# Fitting an antibody to an oyster TRIM2-like protein

The target is tripartite motif-containing protein 2-like from the oyster Saccostrea cucullata, possibly just one domain of it.

Target sequence: MCENRNLDICGADCEAQAVVVVNQAGTPQFKYTGHPSTTKEEKFYPHGITTDSQSLILIADYYNKSVHIIDQDGQFLRFINKCDLENPWSLCVDTRDNLFVAENMSCKVKKIKYL

The binder is an antibody Fv, with each chain numbered sequentially from its first residue.

Starting design: VH: QVQLQQSDAELVKPGASVKISCKASGYKYTIFEMHWVKQKPEQGLEWIGYIESVEGDTKYNEKFKGKATLTADKSSSTAYMQLNSLTSEDSAVYFCKMWHLHYWGQGTTLTVSS VL: DIVMTQSQKFMSTSLGNRVSVTCKASQNIGSYLAWFQQKPGQSPKTLIYSASRRQSGVPDRFTGSGSGTDFTLTINNVQSEDLAEYFCQQDYDLPFTFGGGTKLEIK

Modelled complex:
Amino acid sequence: MCENRNLDICGADCEAQAVVVVNQAGTPQFKYTGHPSTTKEEKFYPHGITTDSQSLILIADYYNKSVHIIDQDGQFLRFINKCDLENPWSLCVDTRDNLFVAENMSCKVKKIKYL
Amino acid sequence: QVQLQQSDAELVKPGASVKISCKASGYKYTIFEMHWVKQKPEQGLEWIGYIESVEGDTKYNEKFKGKATLTADKSSSTAYMQLNSLTSEDSAVYFCKMWHLHYWGQGTTLTVSS
Amino acid sequence: DIVMTQSQKFMSTSLGNRVSVTCKASQNIGSYLAWFQQKPGQSPKTLIYSASRRQSGVPDRFTGSGSGTDFTLTINNVQSEDLAEYFCQQDYDLPFTFGGGTKLEIK
């Protein structure tokens, strides 16, 4: 769970196959359940979630071996799957918008340029 | 508020090349996936290909490999399609589209005439 | 390539009626189907994506249904501004392909 720069609260719920975003009062803003181009073969399994300096939301999708990038309104922008990600689990963005993705099975951390 | 603004109509001779631009006015991100679609009168729509702005990755419909070249400038939120070795079969309206966000350009009419 | 077939090229209806535009895919495409509206002299406008999800700003009288190979765009309470051509399009597999279109005339 994380707070975005617009003060919304973002939570990943892997059992519900969803990312839920609420405002600071707990009022639902939107629910993201994946994008058709990214979930053809595997169900959306969001675990790690973070935000960046532009209020983009970055989501580690364990089974689809990818990172989803959506905007603060829940619109899908990009799907990162070319970095040979192996079961992305957790992620963070540093103050310079460098994305770091921890992989569950390989125990590696990969640095990704996503902008 | 986001508008895809395409370059003006073109009238060109066979054998020439043309470069059509598509600018995402009011779009605040550098990340986009721009698709291009051809429409001939009474023949419907054909998907040409796409470009992803961050790494410049492209995919083309096999029919358009060698005909179309897609490029993008993410800092200006602008995509380009160059069409080479033009013939009368290339006369059509060409649209850009941000596929996932469903913004469509207004279309660019290309007329290839001797 | 996946062939998208719209068997009705022309349809005619009256204001207030319900009309259904059909589209058939040559193979199972799940729900990877969109519907577009194109008015004369204009660019296409996305009405429906993912078979049944209405694009923002599209009136709720437009609904999409179906999955697999058979898809339907239903227009309830047809308005005069619905005079247009309607296209289906699959985004399941490259190259993405479009149906031949259905022109809706309103008497």

The site combines a largely hydrophobic patch (target Leu56, Phe76, Leu77 and Leu115), two positive side chains (target Arg78 and Lys82), and a loop running from target His35 to Lys40.

All structures and effects on binding here come from a prediction model, with none measured in a laboratory. Each round alters the parent, meaning the best design so far, and is compared with it.

## CDR-H2 and the light-chain aromatics

Problem 1. What follows from changing heavy-chain glutamate 55 to arginine and light-chain tyrosine 32 to tryptophan?

Solution. Predicted binding is greatly reduced, and the model cannot place the antibody reliably. In the parent, heavy-chain Glu55 forms a salt bridge with target Arg78, while light-chain Tyr32 lies against target Pro36 and Lys40. Arginine facing arginine plausibly repels, though the two substitutions are not separated.

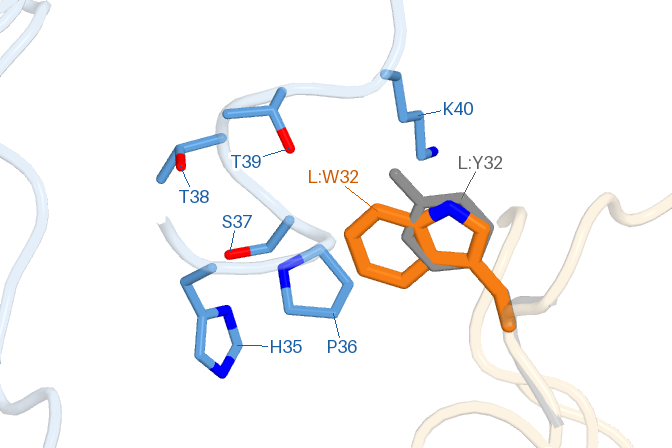
Light-chain tyrosine 32 to tryptophan, laid onto the parent's pose near target Pro36 and Lys40, with the old side chain gray, the new one orange and target residues blue. Only one of the repeated predictions is pictured each time, with dashes for its possible hydrogen bonds; only those that persist from model to model count as bonds in the text.

Problem 2. Suppose light-chain tyrosine 32 to tryptophan comes with heavy-chain glutamate 33 to tyrosine and histidine 100 to tyrosine. How does that fare?

Solution. It ranks far worse, with no dependable pose. Heavy-chain Glu33 has no stable contact in the parent, whereas heavy-chain His100 rests on target His35 and Phe76. Three larger side chains at once may crowd the interface.

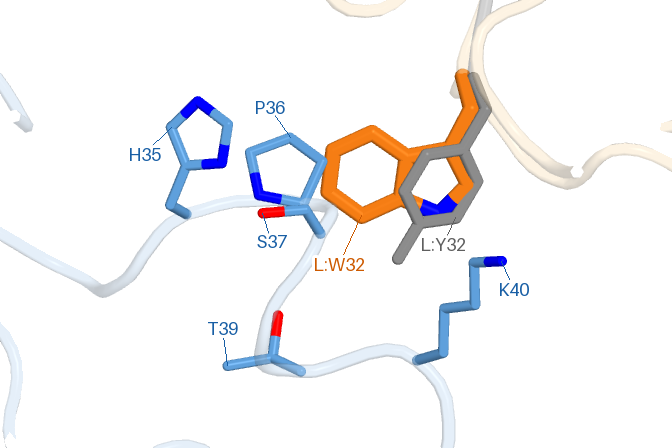
Light-chain tyrosine 32 to tryptophan, laid onto the parent's pose beside target His35, Pro36 and Lys40.

Problem 3. What about heavy-chain threonine 30 to serine, with light-chain tyrosine 32 and tyrosine 92 both to phenylalanine?

Solution. The variant scores far below the parent, its placement uncertain. Light-chain Phe32 lacks the hydroxyl available for Tyr32's hydrogen bond to the target Pro36 backbone. However, light-chain Tyr92 bonds to target Lys40 through its own backbone, and heavy-chain Thr30 only grazes target Leu115, so the contacts hardly explain so large a drop.

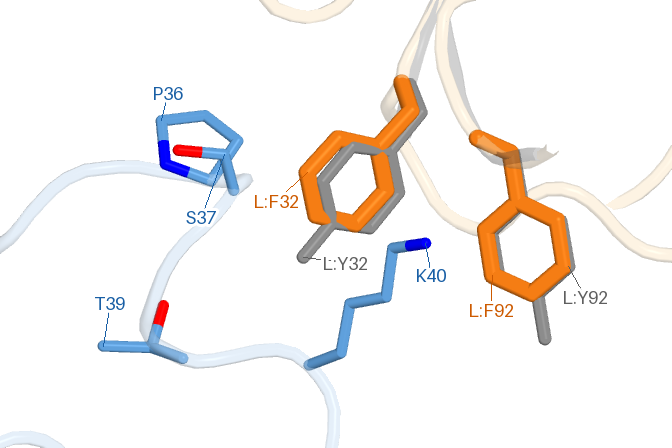
Light-chain tyrosines 32 and 92 to phenylalanine, laid onto the parent's pose near target Pro36 and Lys40.

Problem 4. How does the heavy chain respond to tyrosine 29 to threonine, glutamate 52 to aspartate and aspartate 57 to glutamine?

Solution. By the model, binding is much less likely, and no convincing complex emerges. Heavy-chain Tyr29 covers target Leu56, Asp71 and Leu77, while heavy-chain Glu52 and Asp57 pair with target Arg78 and Lys82 respectively. Shrinking the first, shortening the second and neutralizing the third could each be costly.

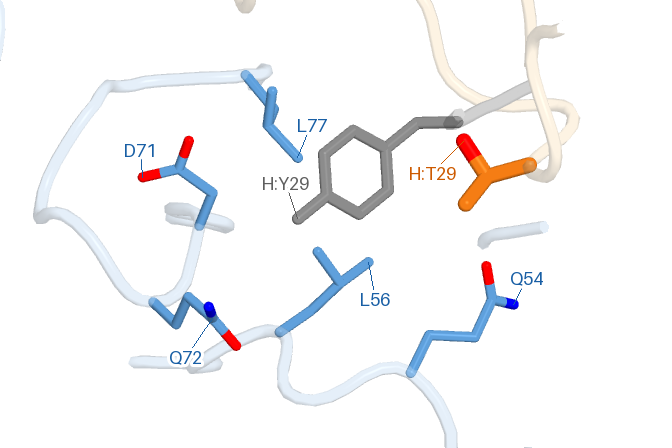
Heavy-chain tyrosine 29 to threonine, with target Leu56, Asp71 and Leu77.

Problem 5. What results from heavy-chain glutamate 55 to aspartate with light-chain tyrosine 32 to tryptophan?

Solution. Predicted binding is improved, and this becomes the parent. Heavy-chain Asp55 keeps the salt bridge to target Arg78. Light-chain Trp32 gives up the hydrogen bond to target Pro36, but its broader ring spans target Pro36, Ser37 and Lys40. Round 1 differs only in having arginine at heavy-chain 55, which points to positive charge as the trouble there.

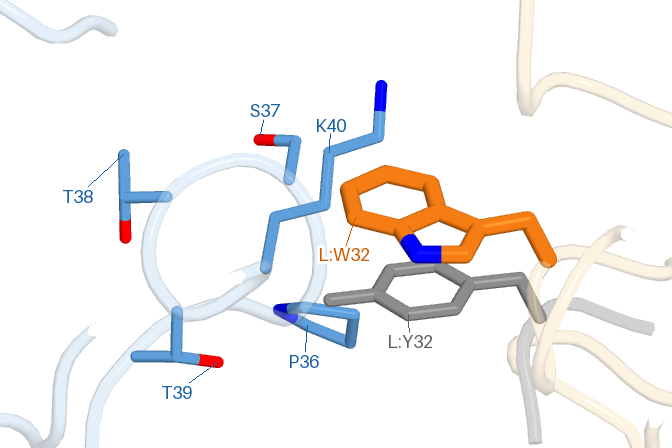
Light-chain tyrosine 32 to tryptophan, against target Pro36, Ser37 and Lys40.

## Around target Phe76, Leu77 and Arg78

Problem 6. What is the effect of heavy-chain glutamate 33 to isoleucine and leucine 101 to glycine?

Solution. The design ranks better, and both substitutions carry forward. Heavy-chain Ile33 packs against target Phe76 and Arg78, where glutamate had no lasting contact. Heavy-chain Gly101 trades leucine's packing on target Gln75 and Leu77 for a backbone hydrogen bond to Gln75.

The antibody also shifts, perhaps because glycine leaves room. Heavy-chain Trp99 meets target His35 and Phe76, heavy-chain His100 bonds to target Asp71, and heavy-chain Glu52 now pairs with target Lys82. Heavy-chain Tyr29, Ile31 and Val54 each lose some packing.

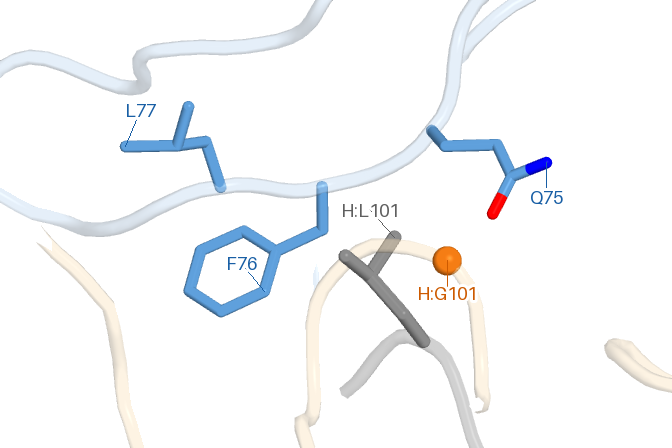
Heavy-chain leucine 101 to glycine, beside target Gln75, Phe76 and Leu77.

Problem 7. Where do heavy-chain isoleucine 31 to tyrosine and glycine 101 to aspartate lead?

Solution. They score far below the parent and leave the pose unresolved. Heavy-chain Ile31 nestles among target Leu77, Arg78 and Leu115, where tyrosine may be too bulky. Aspartate also adds charge where glycine's backbone approaches target Gln75.

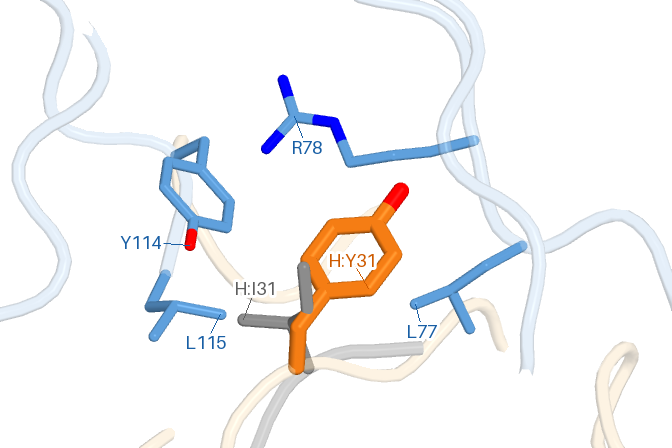
Heavy-chain isoleucine 31 to tyrosine, among target Leu77, Arg78 and Leu115.

Problem 8. How do heavy-chain histidine 100 to tyrosine and light-chain tryptophan 32 to tyrosine compare with the parent?

Solution. Predicted binding is reduced. Heavy-chain Tyr100 keeps histidine's hydrogen bond to target Asp71 and its packing. Light-chain Tyr32 still covers target Gly34 to Pro36 and adds bonds to the backbone of target Thr33 and Gly34. Light-chain Tyr49 and Tyr92 lose contact with target Gln75 and Pro36 respectively, which may matter, but extra hydrogen bonds evidently guarantee nothing.

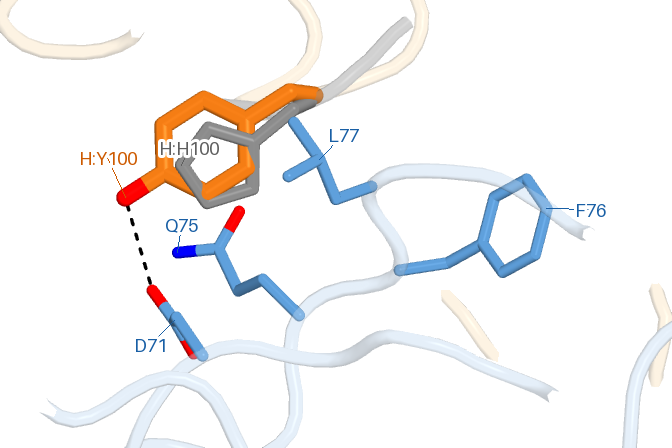
Heavy-chain histidine 100 to tyrosine, with target Asp71, Gln75 and Leu77.

Problem 9. What happens with heavy-chain isoleucine 33 to tyrosine and light-chain tyrosine 92 to isoleucine?

Solution. The pair ranks worse. Both keep their partners: target Phe76 and Arg78 for the first, target Pro36 for the second. Heavy-chain Glu52 loses its salt bridge to target Lys82 as heavy-chain Asp55 gains one to target Arg78, possibly a poor exchange.

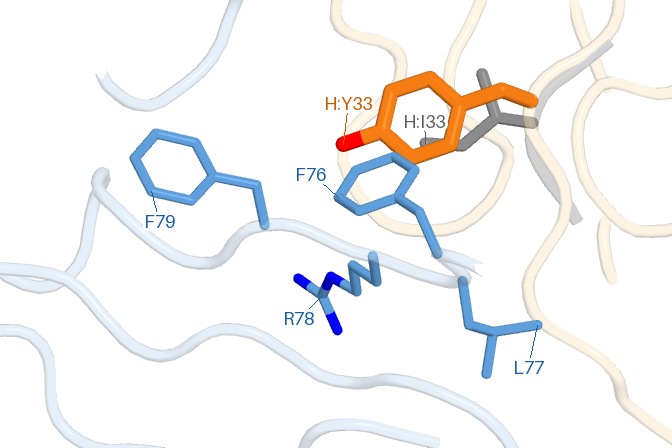
Heavy-chain isoleucine 33 to tyrosine, near target Phe76 and Arg78.

Problem 10. Consider heavy-chain tyrosine 29 to isoleucine, with light-chain tryptophan 32 to aspartate and arginine 53 to serine. What does the model say?

Solution. Binding becomes far less likely by the model, which settles on no pose. Two broad rings disappear: heavy-chain Tyr29 from target Gln54, Leu56 and Leu77, and light-chain Trp32 from target Gly34 to Pro36. These probably matter more than light-chain Arg53, which only brushes the target.

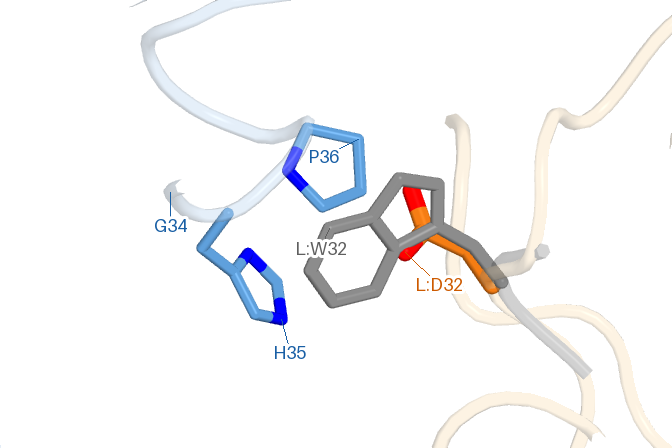
Light-chain tryptophan 32 to aspartate, laid onto the parent's pose at target Gly34, His35 and Pro36.

Problem 11. What comes of heavy-chain isoleucine 33 to leucine and light-chain aspartate 93 to glutamate?

Solution. The variant scores below the parent. Light-chain Glu93 keeps the salt bridge to target Lys40 and adds packing, but heavy-chain Leu33 only skims target Phe76 and Leu77, suggesting that isoleucine's branching fits better. Heavy-chain Glu52 also leaves target Lys82, joining heavy-chain Asp55 at target Arg78.

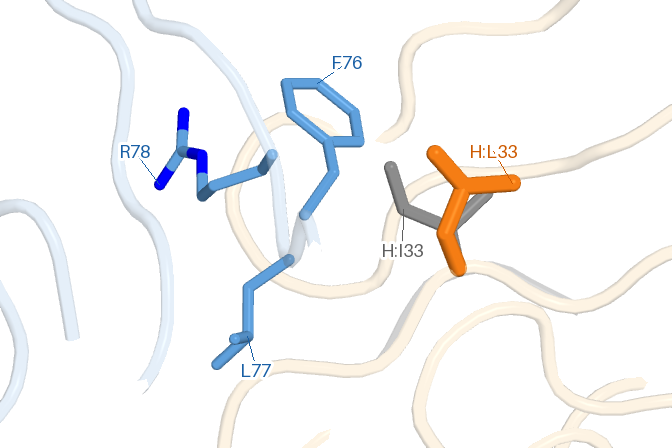
Heavy-chain isoleucine 33 to leucine, by target Phe76, Leu77 and Arg78.

Problem 12. How do heavy-chain aspartate 55 to threonine and glycine 101 to phenylalanine fare alongside light-chain tryptophan 32 to tyrosine?

Solution. Predicted binding is sharply reduced, without a trustworthy pose. Heavy-chain Asp55 is only marginally in contact with target Lys82, and round 8 retains a pose with light-chain Tyr32. Suspicion therefore falls on phenylalanine crowding target Gln75, though nothing isolates it.

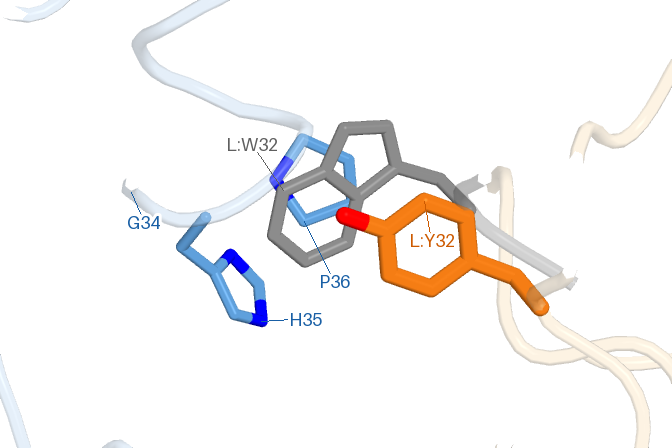
Light-chain tryptophan 32 to tyrosine, at target Gly34, His35 and Pro36.

Problem 13. What do heavy-chain isoleucine 31 to lysine and light-chain arginine 53 to lysine do?

Solution. They rank far worse, and the model finds no firm placement. The light-chain substitution conserves charge at the margin. The likelier cause is heavy-chain Lys31, which would bring positive charge between target Leu77 and Leu115, next to target Arg78.

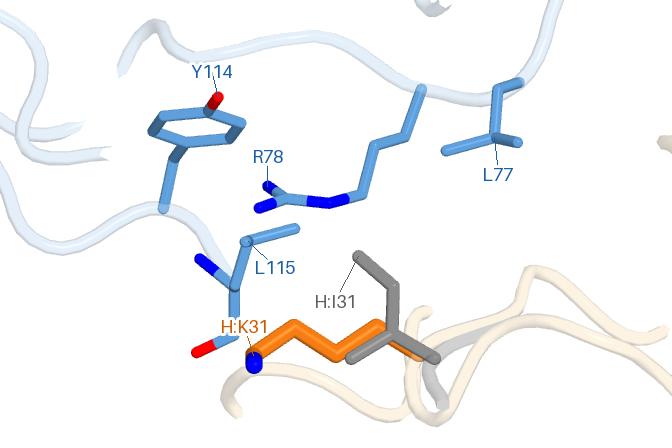
Heavy-chain isoleucine 31 to lysine, near target Leu77, Arg78 and Leu115.

## CDR-H3 and the loop around target His35

Problem 14. What follows from heavy-chain tryptophan 99 to glutamate alone?

Solution. Predicted binding is improved, making this the new parent. Tryptophan packs on target His35 and Phe76, whereas glutamate hydrogen-bonds to His35 and still touches Phe76. Heavy-chain Lys59 and light-chain Leu94 now reach target Thr38, though light-chain Tyr92 loosens from target Pro36. The substitution earns the credit, probably because a carboxylate suits histidine's polar ring.

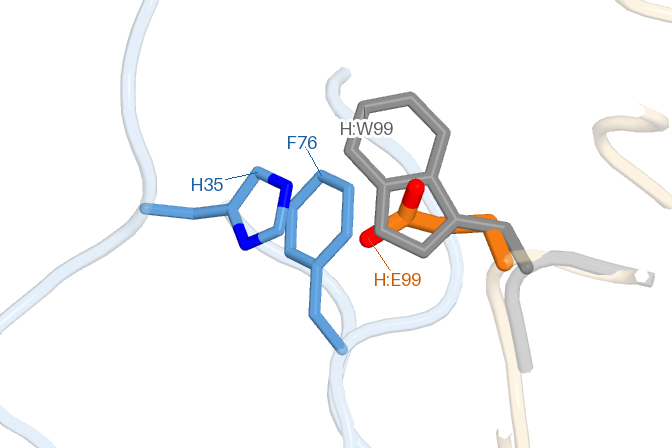
Heavy-chain tryptophan 99 to glutamate, with target His35 and Phe76.

Problem 15. What about heavy-chain tyrosine 29 to lysine, glutamate 52 to aspartate and glycine 101 to methionine?

Solution. By the model, this design is less likely to bind. Heavy-chain Lys29 keeps target Leu56 and Leu77 but loses Gln54, and heavy-chain Met101 packs on target Gln75. Heavy-chain Asp52 and Asp55 pair with target Arg78 in place of Lys82, echoing rounds 9 and 11. Contacts gained at target Leu115 apparently fail to offset this and the packing lost at target Thr38 and Phe76.

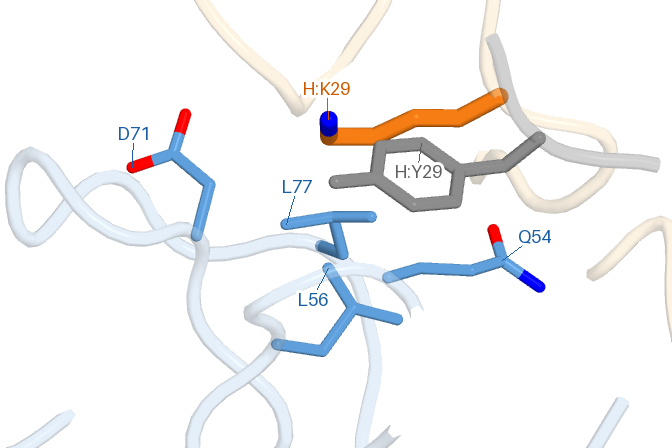
Heavy-chain tyrosine 29 to lysine, beside target Gln54, Leu56 and Leu77.

Problem 16. How does the light chain respond to glycine 30 to aspartate, arginine 53 to serine and aspartate 91 to asparagine?

Solution. The design scores above the parent and replaces it. Light-chain Asp30 and Ser53 make no stable contact, and light-chain Asn91 just grazes target His35 and Pro36, where aspartate grazed Pro36. The contacts do not explain the gain.

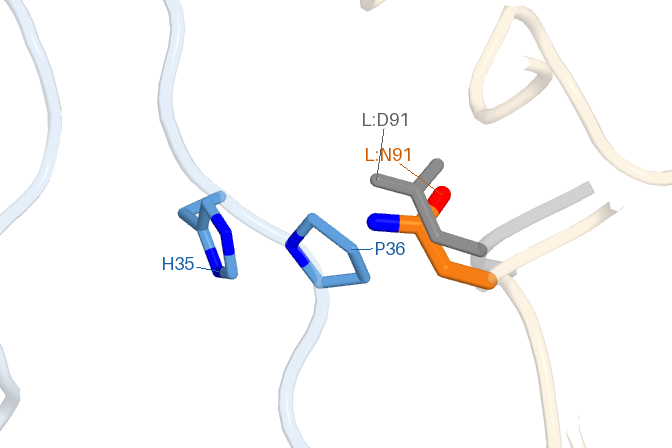
Light-chain aspartate 91 to asparagine, near target His35 and Pro36.

Problem 17. What results from heavy-chain glycine 101 to serine and light-chain tyrosine 92 to glycine?

Solution. The variant ranks worse. Light-chain 92 touches target Pro36 and Ser37 only lightly either way. Heavy-chain Ser101 loses the backbone bond to target Gln75, although heavy-chain His102 gains a bond there, and heavy-chain Glu99 and His100 slip off target Phe76. Even a small side chain may unsettle this loop.

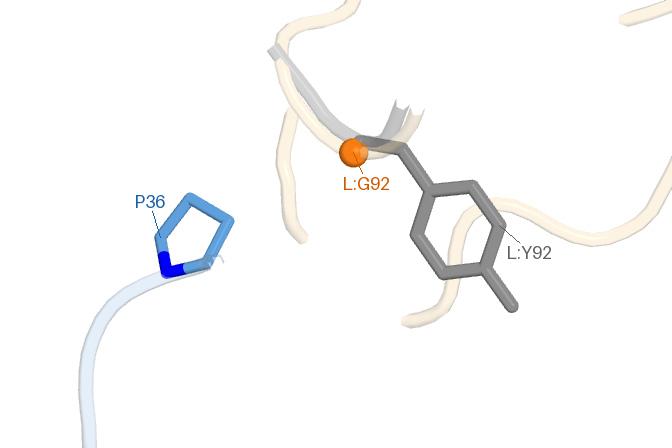
Light-chain tyrosine 92 to glycine, beside target Pro36.

## The whole interface

The best design comes from round 16. It ranks far better than the start and has a confidently predicted interface. It carries heavy-chain Ile33, Asp55, Glu99 and Gly101, and light-chain Asp30, Trp32, Ser53 and Asn91.

Final design: VH: QVQLQQSDAELVKPGASVKISCKASGYKYTIFIMHWVKQKPEQGLEWIGYIESVDGDTKYNEKFKGKATLTADKSSSTAYMQLNSLTSEDSAVYFCKMEHGHYWGQGTTLTVSS VL: DIVMTQSQKFMSTSLGNRVSVTCKASQNIDSWLAWFQQKPGQSPKTLIYSASSRQSGVPDRFTGSGSGTDFTLTINNVQSEDLAEYFCQQNYDLPFTFGGGTKLEIK

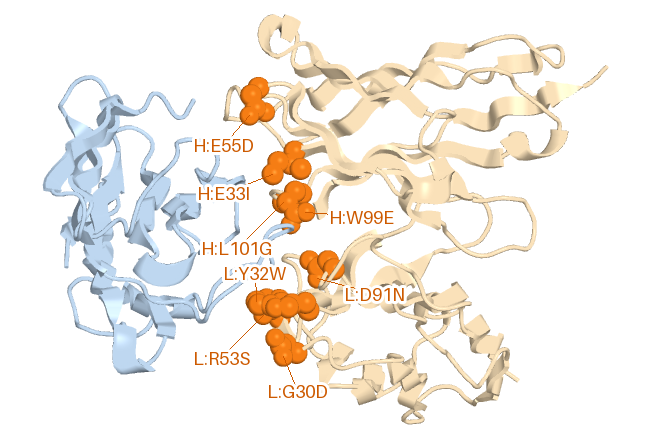
The final complex, with the target pale blue, the binder pale orange and side chains that differ from the start as orange spheres.

On the hydrophobic patch, the predictions favor heavy-chain Tyr29 over target Leu56 and Leu77, and compact, branched heavy-chain Ile31 and Ile33 against target Arg78 and its neighbors. They favor acids at heavy-chain 52, 55 and 57, gathered around target Lys82. In CDR-H3, they favor heavy-chain Glu99 bonding to target His35, heavy-chain His100 bonding to target Asp71, and heavy-chain Gly101 offering its backbone to target Gln75. Light-chain Trp32 supplies a broad ring over target Gly34 to Pro36.

The predictions disfavor positive charge near target Arg78, added bulk at heavy-chain 31, 33 or 101 in the final pose, and loss of the rings at heavy-chain 29 and light-chain 32. Most of these preferences come from combined substitutions, so they are less certain than the one for heavy-chain Glu99.